Fitting a helical minibinder to a bacterial methyltransferase domain

A protein surface rich in lysine and arginine poses a particular chemical problem. Its charged groups are comfortable in water, so a binder that covers them must make up for the solvation they lose, while also accommodating the nonpolar side chains and exposed backbone between them. The target here, a bacterial methyltransferase domain-containing protein, presents such a surface to a helical minibinder of 73 residues. All structures and effects on binding described below are computed with a model, not measured.

Target sequence: MGLWSPHPARLHHDGPPARAACRTVSPRRPAPEESPSLVAEIEGYRRDPEFLATLRGRDFRFRTAWGLFSPREVDLGSALLIEHLDEVGVTEGADTVDIGCGYGAIGLVLASMAPRGETWLLDKDFVAVERARLNAEANHLTNVKAVLSNGLSAVPPGRLFDVATANLPAKAGNEMLTLILADAHAHLKPGGRLTVVTTNALRRFIERMFEELFGNSEKVKQGRLHTVSMAEKR

Starting binder: SPEEELNRLLDEAEDRGLVEEVIREQEEFYEYVKEQGLEDMSDDESFAQFSDVLRDLLSGGSGSSARRFRRRR

Predicted starting complex, target first:
């Protein structure tokens, strides 16, 4: 008892497109007629954010935390990647990994697509890993292994995956981005695929790195703020 | 196309060593889109608006964040 769900309210705005495959469905904060006291605000903030999202036509529940990336909704980059997972080659038995998993948006979708494989969720933030575990349980996904890891550093050298994904933060820096891409290549099976989403500013950097590391690169989708790119290990 | 024009400007900015500035402007644009409830903006409109931001950045080097959206209309 005591889980932070269900939420009774829904957004009243005519907001998102009806046809979106990835759409956060959560109540906005109540429209206050007056500002609450600072004490009341603090007590409210002690409750973790929670929201519902429909991802690829399936409903997911997410409990997040303040300080995590996009704590109130699935971010636009992750949503774009999720919308294009059909192109990635996730089979029901695929072993998959999401690098920098956060509270699990991309990773739980992978786990739901590959129920007979094992899905690894990697993050360097302990709170993210804890929330990813909680969210796997809350969504009845028993094939999830959430692991505290700096990039792929905690993955044993012999552990290989069919599919790797990452929403790469622009501020990680080229050194860390390069290490993540190189390590993802090393942990893919032959024929395995790495799919990343970045801000549009990094699209050419990713393209060059994919050509150098994999010998190929495909732009899956360039959306208004983000680009989804894919490469295959040969 | 609006996508091709955006990519041309992004490539020019990278060639000038301005990727960090572009990333900062992209983050501010993302927050602007969220704050204004413009998540339904078409891709082409978004490409065009961010291209204007990049043109300012490339033309003057005085790309103040304060100019990016409130001053453009």
């Amino acid at each position: 008892m005591g889980l932070w769900s269900p939420h009774p309210a829904r957004l009243h705005h005519d907001g998102p497109p009806a046809r979106a495959a990835c759409r956060t469905v959560s109540p906005r904060r109540p429209a206050p007629e007056e500002s609450p006291s600072l004490v009341a605000e603090i007590e409210g903030y002690r409750r973790d954010p929670e929201f519902l999202a429909t991802l690829r036509g399936r409903d997911f529940r997410f409990r997040t935390a303040w300080g995590l990336f996009s704590p109130r909704e699935v971010d636009l980059g992750s949503a774009l990647l999720i919308e294009h997972l059909d192109e990635v080659g996730v089979t029901e038995g695929a072993d998959t990994v999401d690098i920098g998993c956060g509270y699990g948006a991309i990773g739980l979708v992978l786990a739901s697509m590959a129920p007979r494989g094992e899905t690894w969720l990697l993050d360097k933030d302990f709170v993210a890993v804890e929330r990813a575990r909680l969210n796997a349980e809350a969504n009845h996904l028993t094939n999830v292994k959430a692991v505290l890891s700096n990039g792929l550093s905690a993955v044993p050298p012999g552990r290989l995956f069919d599919v790797a994904t990452a929403n790469l933060p622009a501020k990680a820096g080229n050194e860390m981005l390069t290490l993540i891409l190189a390590d993802a290549h090393a942990h893919l099976k032959p024929g395995g695929r790495l799919t990343v989403v970045t801000t549009n500013a990094l699209r050419r950097f990713i393209e060059r790195m994919f050509e150098e590391l994999f010998g190929n690169s495909e732009k899956v989708k360039q959306g208004r703020l983000h680009t989804v790119s894919m490469a295959e290990k040969r | 196309s609006p996508e091709e024009e955006l990519n041309r400007l992004l490539d020019e900015a990278e060639d000038r060593g301005l990727v960090e500035e572009v990333i900062r402007e992209q983050e501010e644009f993302y927050e602007y889109v969220k704050e204004q409830g413009l998540e339904d903006m078409s891709d082409d409109e978004s490409f065009a608006q961010f291209s204007d931001v990049l043109r300012d950045l490339l033309s003057g080097g005085s790309g103040s964040s304060a100019r990016r959206f409130r001053r453009r209309r």

In the starting design, helix 1 of the binder forms salt bridges from E3 to target K219, and from D11, E14 and D15 to a cluster of target arginines, R203, R204 and R208. Helix 2 lays V22, I23, F29 and Y30 against nonpolar target residues, including A201, A170 and L225. On the same helix, Q26 hydrogen bonds to the target backbone, E27 pairs with target K171, and K34 pairs with target E73. Helix 3 brings D43, S46 and F47 to the target segment from K221 to R224. Each step makes a replacement in the reference, meaning the best design so far, and is judged against it.

The first step is D43W, and its predicted effect is negative. The binder's aspartate forms a salt bridge with target K221 and a hydrogen bond to the backbone of R224. Tryptophan gives up both and rests against K221, G223 and R224, while binder F47 loses touch with target Q222. The new packing apparently does not repay these losses, and the starting design remains the reference.

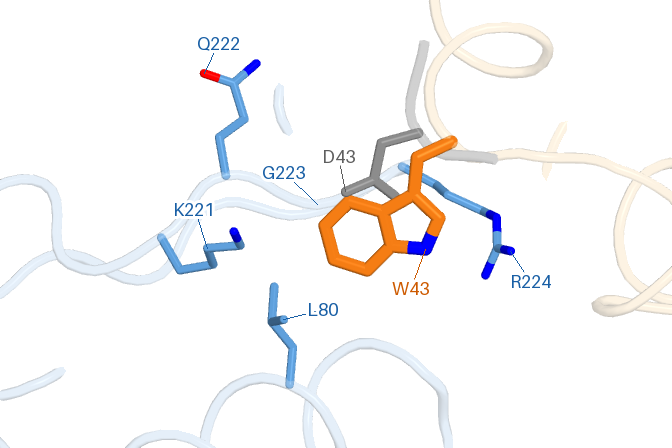
D43W beside target K221, G223 and R224, with the old side chain in gray, the new one in orange and target residues in blue. Dashes in these pictures mark polar contacts in a single prediction; the discussion ignores those that don't recur across predictions.

D43Y brings a predicted gain. Tyrosine also trades the aspartate's polar contacts for packing against target K221, G223 and R224, but here binder F47 keeps its contact with target Q222, and binder V33 gains one with target L225. The smaller ring may be easier to accommodate than tryptophan's, since an aromatic side chain is evidently not enough in itself. D43Y is carried forward.

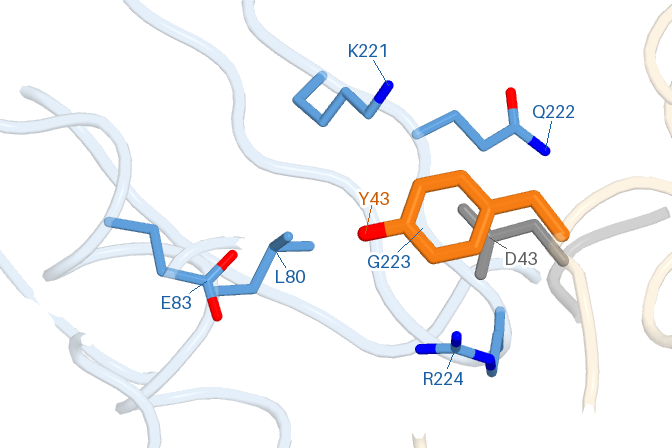
D43Y with the target segment from K221 to R224, along with L80 and E83.

With Y30N, predicted binding is reduced. In the reference, this helix 2 tyrosine lies against target L76, L225 and H226 and hydrogen bonds to the backbone of L76. Asparagine reaches only L225, and the binder's V33 and L38 lose their packing too. The large ring probably bridges a stretch of surface that a short amide cannot span, and Y30 stays.

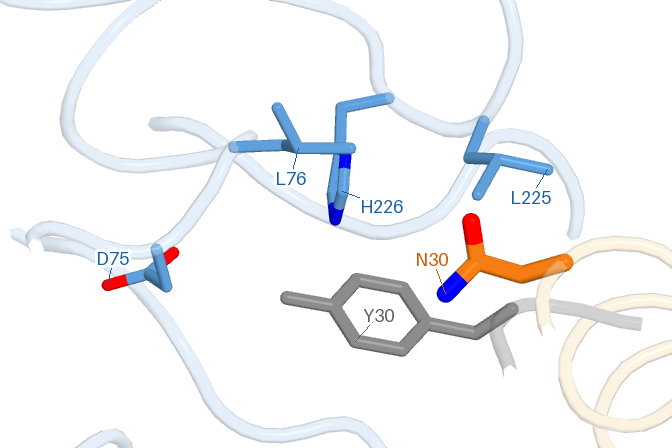
Y30N among target D75, L76, L225 and H226.

The next replacement, D11Q, causes a large predicted loss. From helix 1, the aspartate forms salt bridges with target R203 and R204, whereas glutamine offers just a hydrogen bond to R204. The binder shifts on the target, and its D15 loses the salt bridge to R204 as well. A neutral hydrogen-bonding group seems a poor substitute for a negative charge beside these arginines. The reference keeps D11.

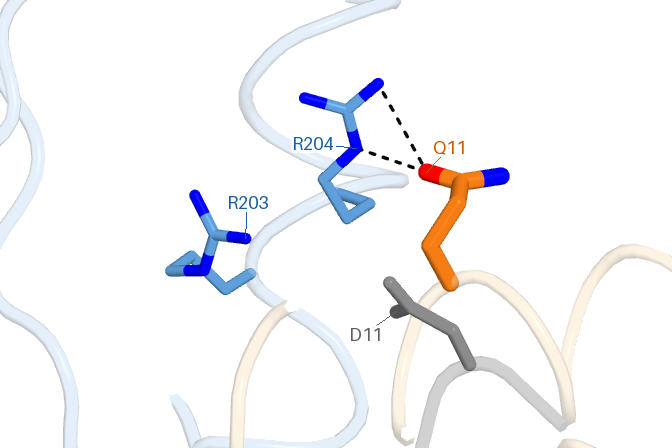
D11Q next to target R203 and R204.

Y43E leaves predicted binding about the same. Glutamate restores a salt bridge to target K221 and still lies against R224, but the ring's packing on K221 and G223 is gone, and the binder settles into a different position. Charge pairing and aromatic packing may be of similar value in this comparison. Without a gain, the reference retains Y43.

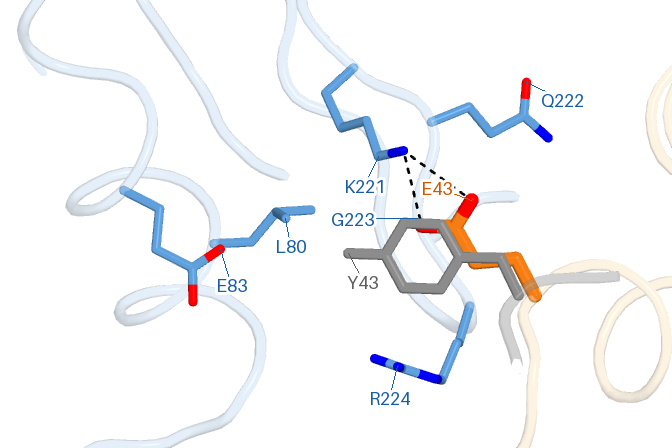
Y43E with target K221, Q222, G223 and R224.

For E14K, the predicted effect is strongly negative. The helix 1 glutamate pairs with target R204 and R208, and lysine reverses its charge. The variant cannot be placed on the target with confidence, so there are no new contacts to interpret. Lost salt bridges and repulsion from the arginines are a likely explanation, and E14 is kept.

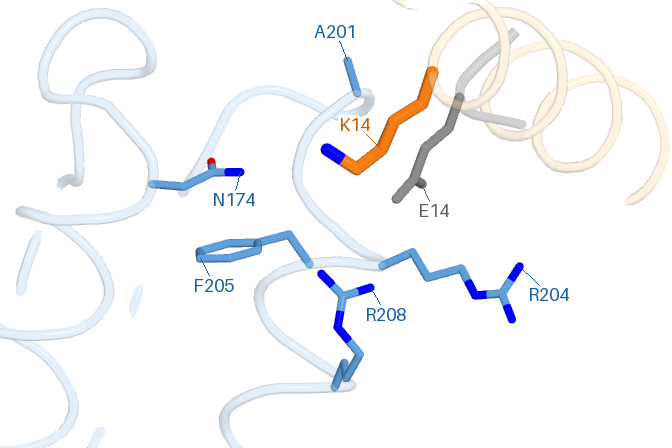
E14K with target R204, F205 and R208, along with N174 and A201.

Q26E improves predicted binding. In the reference, this helix 2 glutamine hydrogen bonds to the backbone of target A201 and L225. Glutamate instead hydrogen bonds to T199 and to the backbone of N200 and A201, while packing against A201 and L225. Binder L10 also gains contact with target R203. The two side chains are nearly the same shape, but a carboxylate is a stronger acceptor, well suited to the free backbone NH groups at the start of a helix. That is probably what the target offers at N200 and A201. The reference now carries D43Y+Q26E.

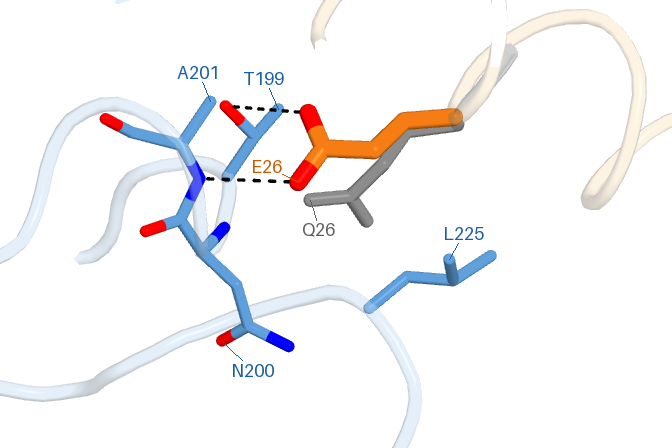
Q26E beside target T199, N200, A201 and L225.

E45D is neutral in the prediction. Neither glutamate nor aspartate at this helix 3 position makes a lasting contact with the target, and the charge is conserved. Binder N7 and L10 lose some contact with target R203, at no evident cost. The replacement is not adopted.

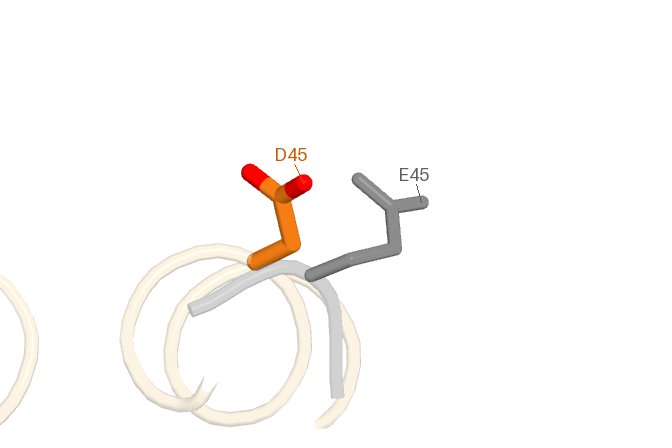
E45D on the binder, with no target residue near enough to draw.

A large predicted loss follows E26H. Histidine still fits against target T199, A201 and L225, but it makes none of the glutamate's hydrogen bonds, and the neighboring binder residue E27 loses its salt bridge to target K171. Contacts gained around target Q222 and R224 do not compensate. Taken with the glutamine result, this suggests that position 26 depends on well-placed hydrogen bond acceptors more than on filling space. E26 remains.

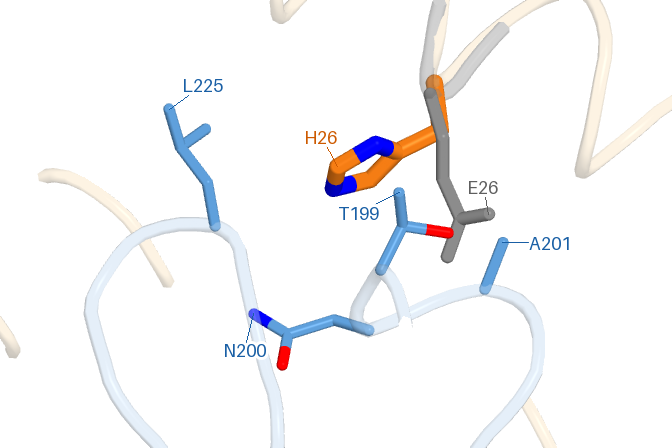
E26H with target T199, N200, A201 and L225, the old binder superimposed on the new pose.

After F69A, predicted binding is essentially unchanged. Position 69 lies in helix 4, where neither the ring nor the methyl group that replaces it engages the target consistently. This may be why so large a change in size matters so little. The reference keeps F69.

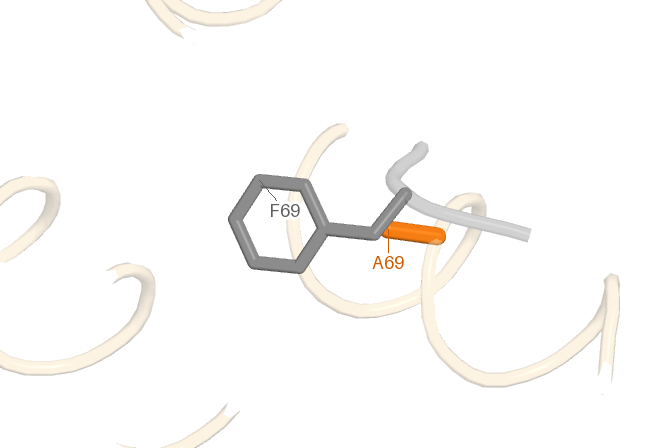
F69A on the binder, too far from the target for any of its residues to appear.

A66M likewise gives neither a predicted gain nor a loss. The longer methionine, also in helix 4, finds no more stable contact than alanine does, and the contacts elsewhere stay as they were. A66 is retained.

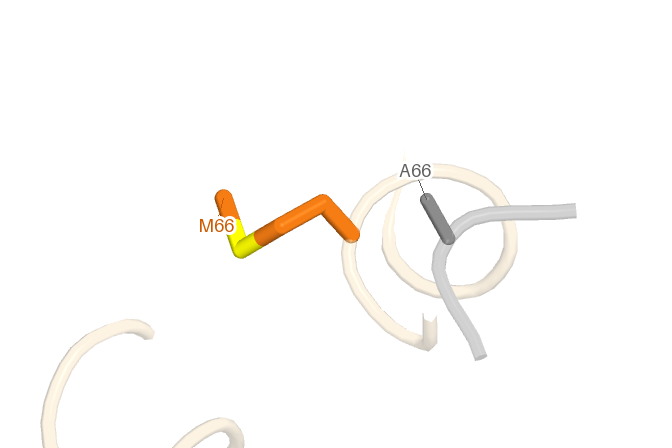
A66M on the binder, with no target residue in drawing range.

The predicted effect of Q49L is negligible. Although helix 3 contributes to the interface, neither glutamine nor leucine at this position holds a contact with the target. Added hydrophobicity presumably needs a surface to pack against before it can help, and the replacement is dropped.

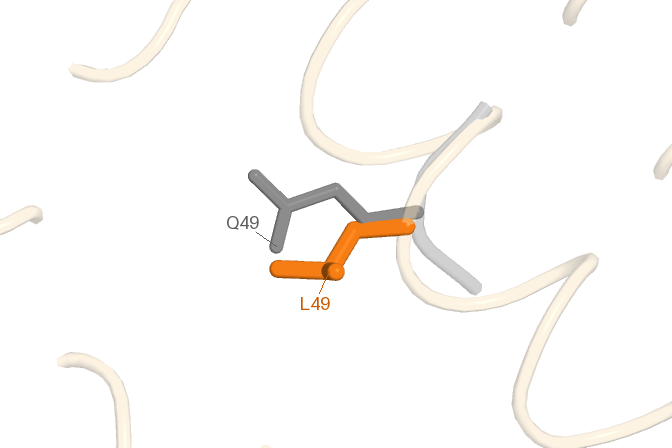
Q49L on the binder, without any target residue close enough to show.

D15A makes little difference to predicted binding. Alanine removes the aspartate's salt bridge to target R204 and puts nothing in its place. Binder D11 and E14 still pair with that arginine, which may make D15 redundant. The contrast with D11Q shows that salt bridges to the same target residue need not be equally valuable. D15 stays in the reference.

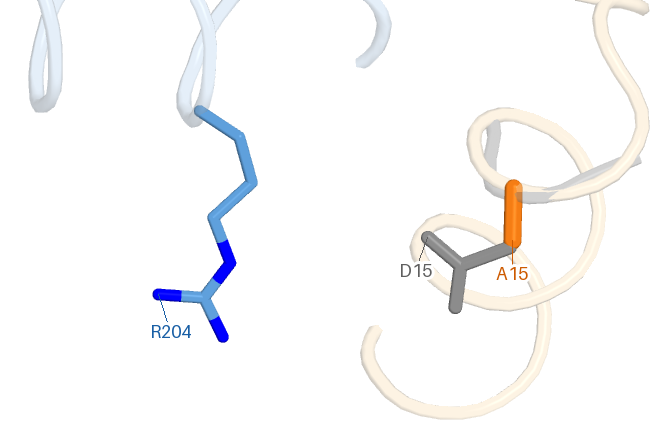
D15A next to target R204.

Y43D, a return to the starting residue, leaves predicted binding about level. Aspartate recovers the salt bridge to target K221 and the hydrogen bond to the backbone of R224, in exchange for the ring's broader packing. The opposite replacement gave a predicted gain earlier, when position 26 was still glutamine. The advantage of tyrosine may therefore depend on the rest of the interface, though the contacts do not settle why. Y43 is kept.

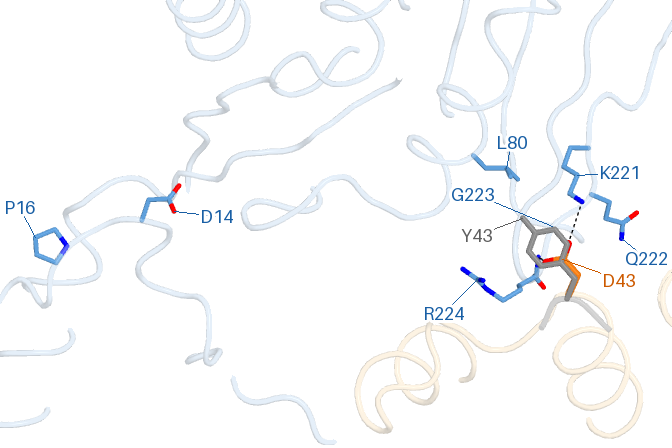
Y43D with target L80 and the segment from K221 to R224.

With L10H, predicted binding holds steady. The helix 1 leucine touches target N200 and R203, while histidine touches N200 and A201. This partly polar patch appears to accept either side chain, and the reference keeps L10.

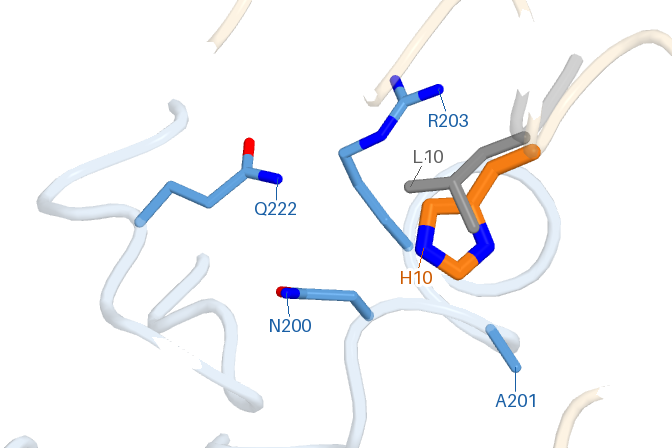
L10H among target N200, A201, R203 and Q222.

The best design overall is D43Y+Q26E. Its modelled interface is confident, and its predicted binding is greatly improved over that of the starting design.

Final binder: SPEEELNRLLDEAEDRGLVEEVIREEEEFYEYVKEQGLEDMSYDESFAQFSDVLRDLLSGGSGSSARRFRRRR

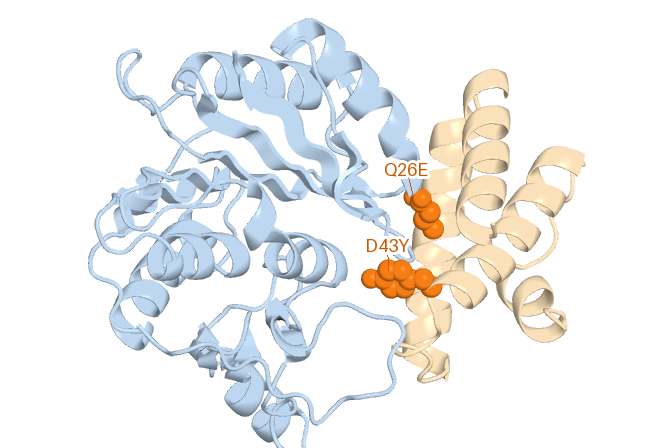
The whole final complex, with the target in pale blue, the binder in pale orange and the side chains changed by D43Y+Q26E as orange spheres.

The predictions favor a binder that meets the target's R203, R204 and R208 with acidic side chains at positions 11 and 14. At position 26 they favor a glutamate that can accept hydrogen bonds from target T199 and the backbone of N200 and A201, and at position 30 a large ring such as tyrosine lying across target L76 and L225. Position 43 is more permissive: tyrosine serves well against target K221 to R224, and an acidic residue paired with K221 can do about as well, depending on the rest of the design.

The choices to avoid, by the same predictions, are above all a neutral amide at binder position 11, a positive charge at 14 and histidine at 26, followed by a short polar side chain at 30 and tryptophan at 43. Positions 10 and 15 touch the target but tolerate the replacements tried, and those made at 45, 49, 66 and 69, which have no lasting contact with it, offer no predicted gain.